# Side-chain substitutions in a minibinder against an Acinetobacter DUF2971 protein

An arginine on a helix is the landmark of this site, offering a binder both a positive charge and a long aliphatic stem. It belongs to a DUF2971 domain-containing protein from Acinetobacter, the target of a 78-residue minibinder. All structures and binding outcomes here are computed rather than measured.

Target sequence: MTGNPKIWRYMDLTKFLAIIIKKELYFNRADNYEDIYEGELASGDKEILQSNPQLEIIIQRDSTFINCWHENEVESAAMWKLYGGIDDAIAIETDLVRLRTSLPTSIEIQKVHYIDYDNNSIIRMCLEKNNGLNVQDILAYKRKSFMHEQEYRAIYWKVPDSDKLDQSMTWAHPKGINVAIDCSILIKKLHISPYASPLLESIIKSILQKYDLVHIPIIKSQLYTRLN

Starting binder: MREQLKEFAEELLAQGISQESFDNLMFIVERAPDDVTIQEFIDIAERAYEKYPDADVDAVFKLFRKTVQLQEEMRAAQ

This is the structural model for those sequences.
Amino acid sequence: MTGNPKIWRYMDLTKFLAIIIKKELYFNRADNYEDIYEGELASGDKEILQSNPQLEIIIQRDSTFINCWHENEVESAAMWKLYGGIDDAIAIETDLVRLRTSLPTSIEIQKVHYIDYDNNSIIRMCLEKNNGLNVQDILAYKRKSFMHEQEYRAIYWKVPDSDKLDQSMTWAHPKGINVAIDCSILIKKLHISPYASPLLESIIKSILQKYDLVHIPIIKSQLYTRLN
Amino acid sequence: MREQLKEFAEELLAQGISQESFDNLMFIVERAPDDVTIQEFIDIAERAYEKYPDADVDAVFKLFRKTVQLQEEMRAAQ
């Protein structure tokens, strides 16, 4: 991956407080997304799997967990509106170096590729780009209609519990997991929604002080501040 | 530890990282003390990216992991 791009994660106050207090990031199971194509294969993969059934093992959506970030040089008006309507919204600004060093080394970070699922094979594209095929590479694809997201994924593959596999027919991992993180490394800057009251900023300052994170700058969004 | 990190960066160059990536790594190696903290490493790396913005971030992570490994080895040798 070239460069150290600026990446963002938008959230409500409750989710932000959970990160600071518990020192964890939430990773959602790959099959637990509203987009039914999340973690699915493209149309060209069907033929490859029919000819190579041993490759079915790479389809491990219920054992793979994802935490998502969006590349952008600046704040996103669309993301603020998505999160700012009912609850006060906060955005964590970071970069790839900080994200990787704040997470366990077992976590893989992938840039998402945006492709046409009707005319491509994810398996073939992975084999052409890499010297191997693994579940983390397969999960780094989305349909072109989502290309505006410019997503980076932190991906954790969790080995199925062998003891519970002996009970076998119904076992699954929980729908999400929490991964330990170093907040002082992860968080480069905190941004507060342009819609937020001044009370939100004072609350955030108090929380950062309580958890020894006062080095982190807090920036109130100026998105709707008049330029005059 | 600096000489061992220089050798590691040279190994990565031989393995095919770009010259810009190598220069980014050497910027970090020349400025990181043996007792560099994670935060200090991050601060140095940010400055390296100001000068070498297109460097491969995976190479920087390999250098980070090597630095931690060498610090642990030095600690264990006492």
């Amino acid at each position: 991956m070239t460069g150290n791009p600026k990446i963002w994660r938008y959230m409500d106050l409750t989710k932000f407080l959970a990160i600071i207090i518990k020192k964890e990031l939430y990773f959602n199971r790959a099959d637990n997304y509203e987009d039914i194509y999340e973690g699915e294969l493209a149309s060209g993969d069907k033929e490859i799997l029919q000819s190579n059934p041993q490759l079915e093992i790479i389809i491990q959506r219920d054992s793979t967990f994802i935490n998502c970030w969006h590349e952008n040089e600046v704040e996103s008006a669309a993301m603020w509106k998505l999160y700012g309507g009912i609850d006060d919204a906060i955005a964590i600004e970071t970069d790839l170096v900080r994200l990787r060093t704040s997470l366990p080394t077992s976590i893989e970070i992938q840039k998402v590729h945006y492709i046409d699922y009707d005319n491509n094979s994810i398996i073939r594209m992975c084999l052409e780009k890499n010297n191997g095929l693994n579940v983390q590479d397969i999960l780094a694809y989305k349909r072109k209609s989502f290309m505006h997201e410019q997503e980076y994924r932190a991906i954790y593959w969790k080995v199925p519990d062998s003891d519970k596999l002996d009970q076998s027919m119904t076992w699954a991992h929980p729908k999400g997991i929490n991964v330990a993180i170093d907040c002082s490394i992860l968080i480069k800057k905190l941004h507060i929604s342009p819609y937020a009251s001044p009370l939100l900023e004072s609350i955030i300052k108090s929380i950062l002080q309580k958890y020894d994170l006062v080095h982190i700058p807090i920036i109130k969004s100026q998105l709707y501040t008049r330029l005059n | 530890m600096r000489e061992q990190l220089k050798e590691f960066a040279e190994e990565l160059l031989a393995q095919g990282i770009s010259q810009e990536s190598f220069d980014n790594l050497m910027f970090i190696v020349e400025r990181a003390p043996d007792d560099v903290t994670i935060q200090e490493f991050i601060d140095i790396a940010e400055r390296a990216y100001e000068k070498y913005p297109d460097a491969d971030v995976d190479a920087v992570f390999k250098l980070f992991r090597k630095t931690v490994q060498l610090q642990e080895e030095m600690r264990a040798a006492q």

That arginine is the target's Arg100, and the binder faces it with its third and fourth helices. On helix 4, Asp58 forms a salt bridge with Arg100, while Phe61 lies against it and the neighbouring Thr101. On helix 3, Ile42 rests on the target's Arg98, Thr101 and Ile185, and Glu46 pairs with Arg98. Each trial alters the current lead, meaning the best design so far, and is judged against it.

Trial 1. Engineered into the starting design, D58Q is predicted to loosen binding. The binder's Asp58 pairs with the target's Arg100 and hydrogen bonds to the backbone of its Met1. Glutamine is polar but uncharged, so losing the salt bridge is a plausible cause, though the variant cannot be placed reliably enough to check.

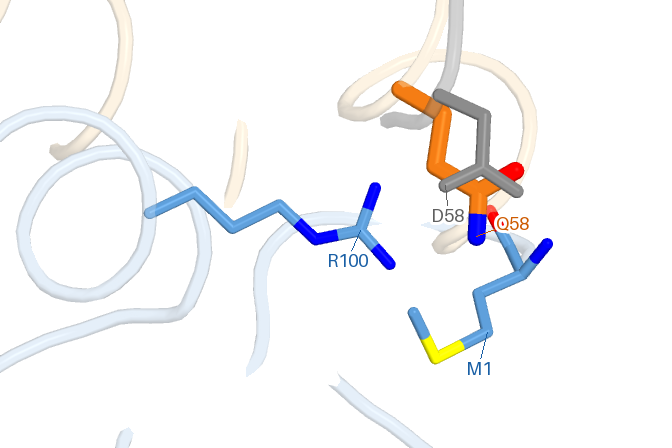
D58Q laid onto the starting pose near target Met1 and Arg100, with the old side chain gray, the new one orange and target residues blue. The close-ups each come from a single predicted structure, whose polar contacts are dashed; only those that persist from model to model count as bonds in the text.

Trial 2. The model says D58W greatly strengthens the interface. Tryptophan gives up both of the aspartate's polar contacts and settles against the target's Ile109, Gln110 and Tyr152. The binder's Ile38 and Phe41 also reach target Thr101, while its Val57 loses a backbone hydrogen bond to target Met1. Covering this patch with a broad ring seems to be worth more than the salt bridge. This variant becomes the current lead.

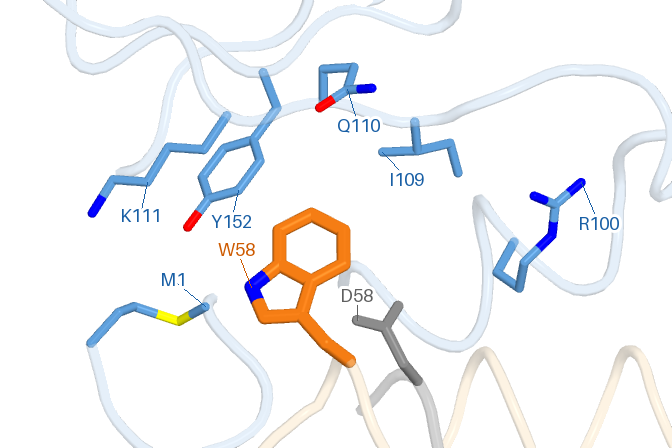
D58W with target Met1, Arg100, Ile109, Gln110 and Tyr152.

Trial 3. Relative to the current lead, R65K is expected to bind about the same. In the lead, binder Arg65 forms a salt bridge with target Glu108 and hydrogen bonds to the backbone of target Thr105. Lysine drops that hydrogen bond but keeps the bridge and leans on the target's Arg100 and Thr105. Either positive side chain appears to serve, and the substitution is not kept.

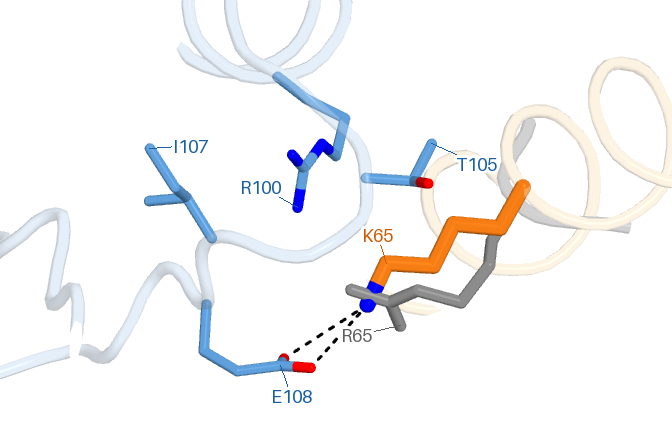
R65K beside target Arg100, Thr105, Ile107 and Glu108.

Trial 4. For the variant with F61D and R65K, predicted binding is far worse. The binder's Phe61 fits against the target's Leu96, Arg100 and Ile109. Aspartate gains a salt bridge to Arg100 but leaves both hydrophobic neighbours, and binder Lys65 makes no bridge to target Glu108. Since R65K alone changes little, suspicion falls on the missing ring. Neither substitution goes forward.

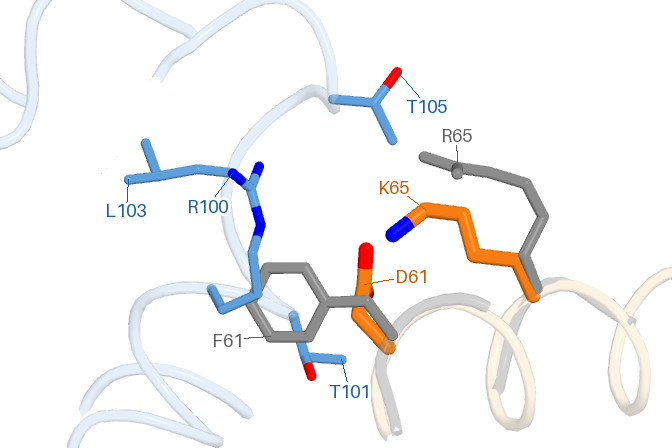
F61D and R65K near target Arg100, Thr101 and Thr105, with the old binder laid onto the new pose.

Trial 5. Put simply, W58F and R65K together make the modelled binder stick more tightly. Phe58 keeps only target Tyr152 among the tryptophan's partners, Lys65 holds the bridge to target Glu108, and the backbone of binder Pro53 gains hydrogen bonds to the target's Thr2 and Gly3. Given the neutral result for R65K alone, the smaller ring is the likelier contributor, perhaps by letting the nearby binder loop settle. Both substitutions enter the current lead.

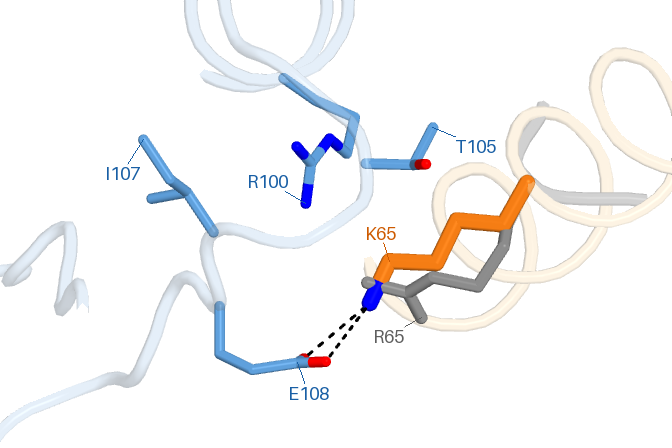
The R65K substitution of this pair, with target Arg100, Thr105 and Glu108.

Trial 6. With F61D introduced on its own, predicted affinity falls sharply. Again the aspartate pairs with target Arg100 at the cost of contact with Leu96 and Ile109. This isolates the substitution suspected in trial 4. A carboxylate must shed water to enter an interface, and the new ion pair probably cannot repay both that cost and the lost packing. Phe61 stays.

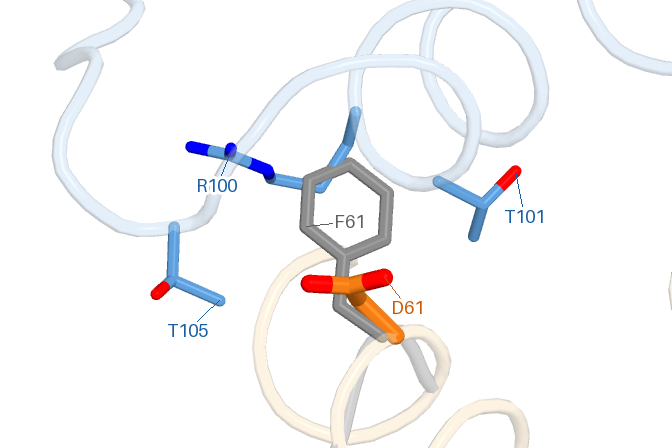
F61D near target Arg100, Thr101 and Thr105, with the old binder laid onto the new pose.

Trial 7. Built into the current lead, F58L is predicted to loosen binding greatly. Phe58 rests on target Tyr152, whereas the leucine variant has no dependable bound structure. Leucine is hydrophobic too, which suggests that the position needs the flat face or reach of a ring as well. The lead is unchanged.

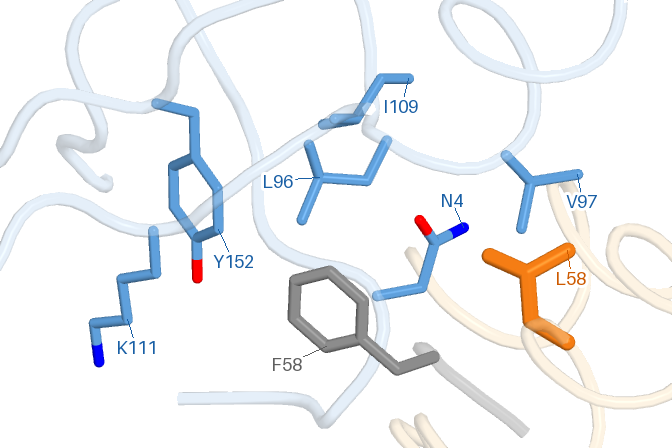
F58L laid onto the lead's pose among target Leu96, Ile109, Lys111 and Tyr152.

Trial 8. According to the model, F58D severely weakens the interface. Restoring the starting aspartate brings back the salt bridge to target Arg100 and the backbone hydrogen bond between binder Val57 and target Met1. However, the contact with target Tyr152 goes, the binder shifts, and its Ile38 and Phe41 leave target Thr101. This mirrors trial 2, and the ring is retained.

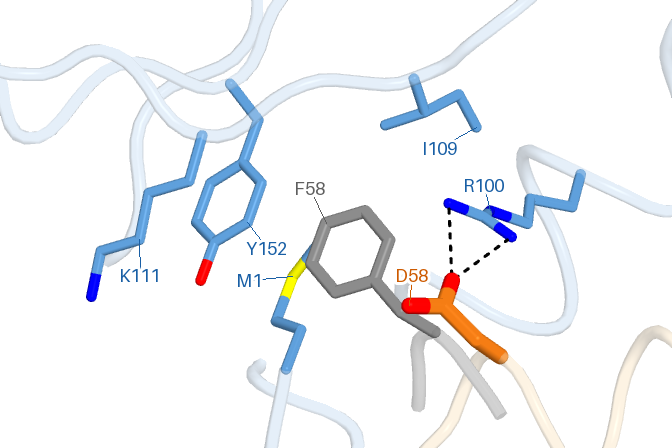
F58D with target Met1, Arg100, Ile109 and Tyr152.

Trial 9. Compared with the current lead, F61E is expected to bind far worse. Glutamate reaches farther than aspartate but still puts a charge where the ring meets the target's Leu96 and Ile109. Its own contacts are uncertain, although the outcome suggests that extra length does not make an acid suitable here. The variant is set aside.

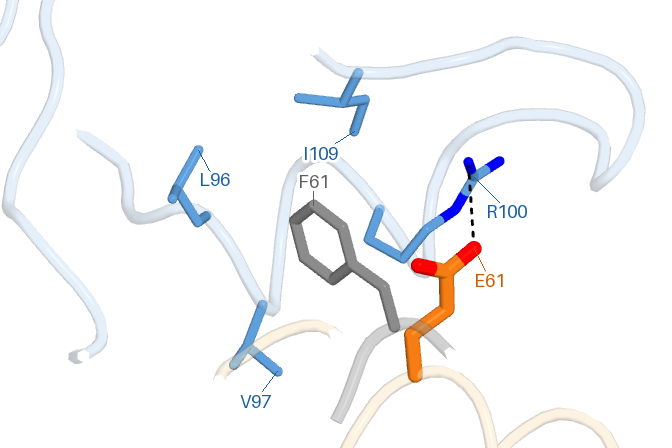
F61E with target Leu96, Val97, Arg100 and Ile109.

Trial 10. For the variant carrying F61W and K65D, computed binding is much poorer. Trp61 keeps the phenylalanine's partners and adds a hydrogen bond to the backbone of target Leu96. Asp65 loses the salt bridge to target Glu108 and only grazes Thr105. Reversing the charge near a glutamate is a reasonable suspect, but the bulkier ring may also matter, and neither substitution is tested alone. Both are dropped.

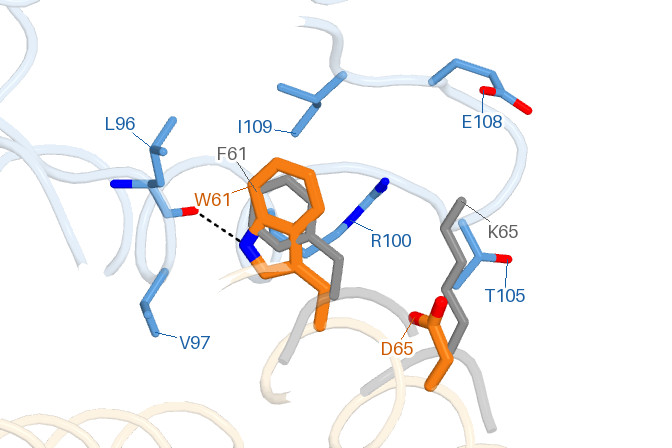
F61W and K65D with target Leu96, Arg100, Thr105, Glu108 and Ile109.

Trial 11. In short, F61Y with F64I is predicted to make the binder stick far less tightly. The binder moves, and Tyr61 lies on the target's Arg100 and Thr101, away from Leu96 and Ile109. Ile64 keeps target Thr101 but lacks the contact Phe64 makes with Arg100. The added hydroxyl may suit the hydrophobic patch poorly, or the ring at 64 may be missed; this pair cannot separate the two. The lead stands.

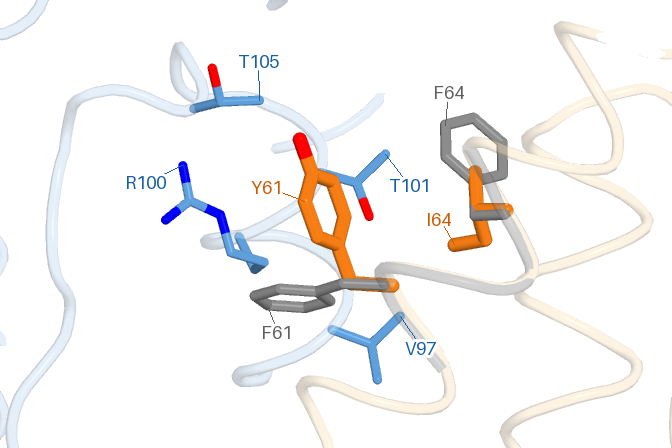
F61Y and F64I near target Val97, Arg100, Thr101 and Thr105, with the old binder laid onto the new pose.

Trial 12. With F61I in place, computed affinity drops steeply. No trustworthy arrangement emerges to show what replaces the ring's contacts with the target's Leu96, Arg100 and Ile109. Isoleucine is nonpolar but shorter and branched near the backbone, so shape appears to matter here along with hydrophobicity. The lead keeps Phe61.

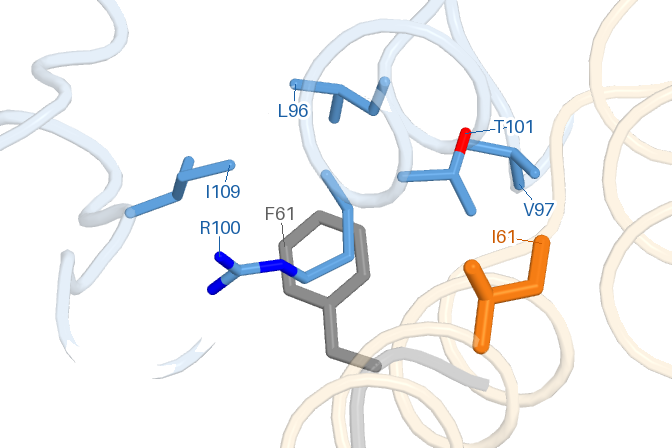
F61I laid onto the lead's pose beside target Leu96, Arg100, Thr101 and Ile109.

Trial 13. Engineered into the current lead, F41L and Y49K greatly loosen modelled binding. Both remove rings from binder helix 3, where Phe41 touches target Thr101 and Tyr49 lies against the target's Gly3 and Asn4. The variant's placement is too uncertain to reveal new contacts, and the loss cannot be assigned to either substitution. Neither is kept.

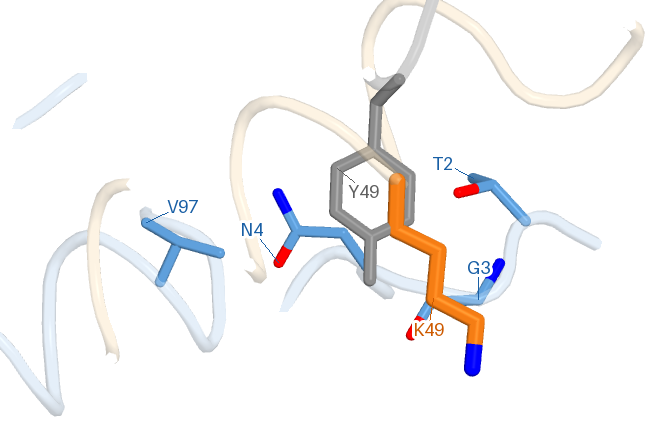
The Y49K substitution of this pair, laid onto the lead's pose near target Thr2, Gly3, Asn4 and Val97.

Trial 14. The model says Y49T weakens the interface by a wide margin. Threonine loses target Gly3 and scarcely reaches Asn4, while the binder's Pro53 and Val57 also give up contacts with this N-terminal stretch. Glycine leaves its backbone exposed, and tyrosine probably covers that surface in a way a short side chain cannot. Tyr49 remains.

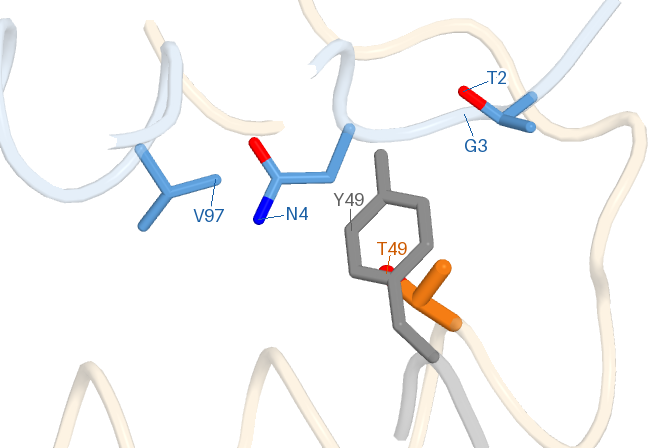
Y49T with target Thr2, Gly3, Asn4 and Val97.

Trial 15. Relative to the current lead, F58M is predicted to bind far worse. A flexible, nonpolar chain replaces the ring that meets target Tyr152, and the model cannot settle on a bound position. Together with the leucine result, this points to an aromatic preference at 58, where phenylalanine stays.

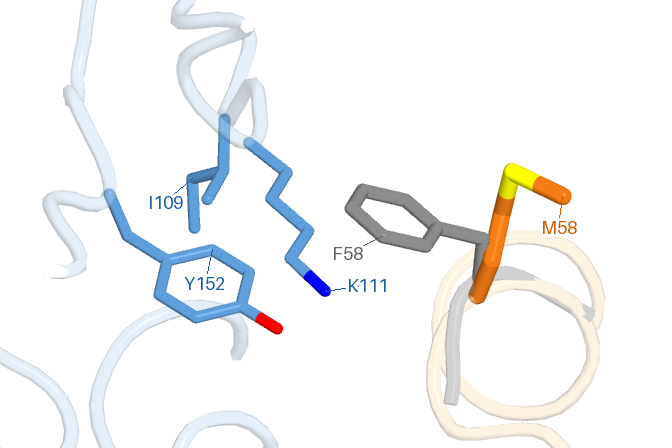
F58M laid onto the lead's pose beside target Ile109, Lys111 and Tyr152.

Trial 16. For the variant combining D54L and F64V, expected binding is much weaker. The binder's loop residue Asp54 only brushes the target's Met1 and Gly3, whereas Phe64 rests on its Arg100 and Thr101. Valine could leave a gap, and removing the aspartate could reshape the loop. Without a reliable structure or separate variants the cause stays open, and the lead is unchanged.

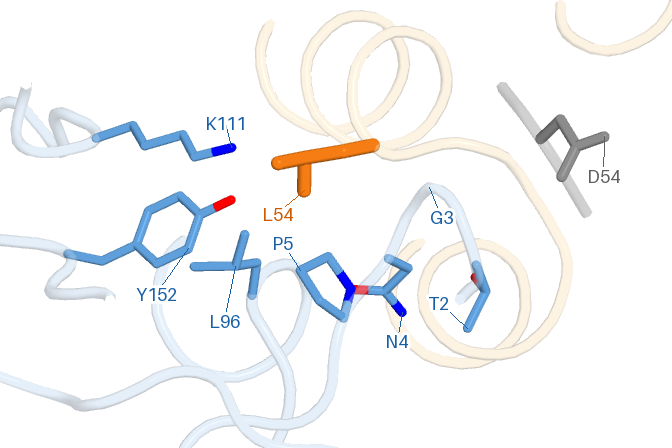
The D54L substitution of this pair, laid onto the lead's pose near target Thr2, Gly3, Asn4 and Tyr152.

Trial 17. With E46D introduced, predicted affinity rises. Like glutamate, the shorter aspartate on helix 3 forms a salt bridge with target Arg98 and sits near the like-charged Asp95. In the binder's loop, Ala55 takes over the backbone hydrogen bond to target Gly3 as Pro53 lets go of Thr2 and Gly3. These contacts do not clearly explain the gain. The substitution is carried forward.

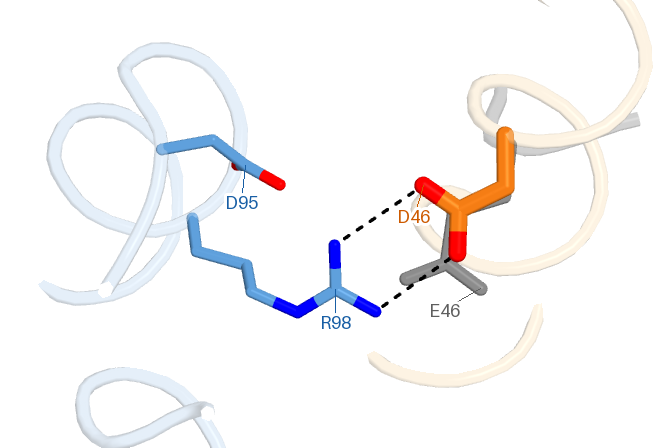
E46D with target Asp95 and Arg98.

The best design overall is the variant from trial 17: MREQLKEFAEELLAQGISQESFDNLMFIVERAPDDVTIQEFIDIADRAYEKYPDADVFAVFKLFKKTVQLQEEMRAAQ

It differs from the start by E46D, D58F and R65K, and is predicted to bind far better, with a confidently modelled interface.

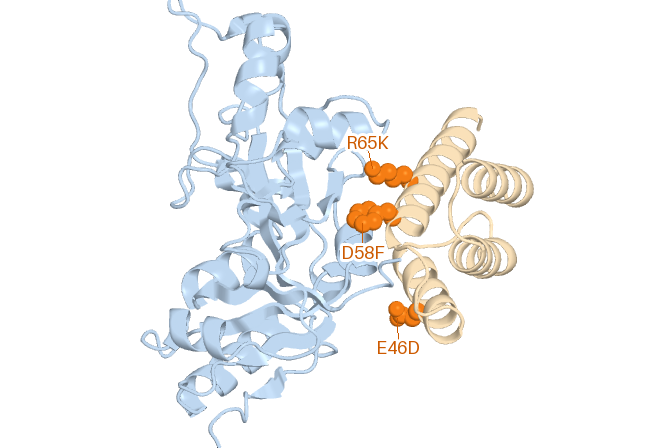
The whole final complex, with the target pale blue, the binder pale orange and the side chains from E46D, D58F and R65K as orange spheres.

For this target, the predictions favor aromatic rings on binder helix 4. Position 58 does best with phenylalanine against target Tyr152, with tryptophan also well ahead of aspartate. Position 61 favors phenylalanine across the target's Leu96, Arg100 and Ile109. On helix 3, tyrosine at 49 covers the target's Gly3 and Asn4. The binder's Phe41 and Phe64 both meet target Thr101 and are prudent to keep, although they are changed only alongside other residues.

Around these rings, the favored design pairs charges: aspartate at 46 faces target Arg98, and lysine or arginine at 65 faces target Glu108. The predictions argue against aliphatic stand-ins at 58 or 61 and against shortening 49 to threonine. They also disfavor acids at 58 or 61, where a salt bridge to the target's Arg100 appears to be a poor trade for a well-seated ring.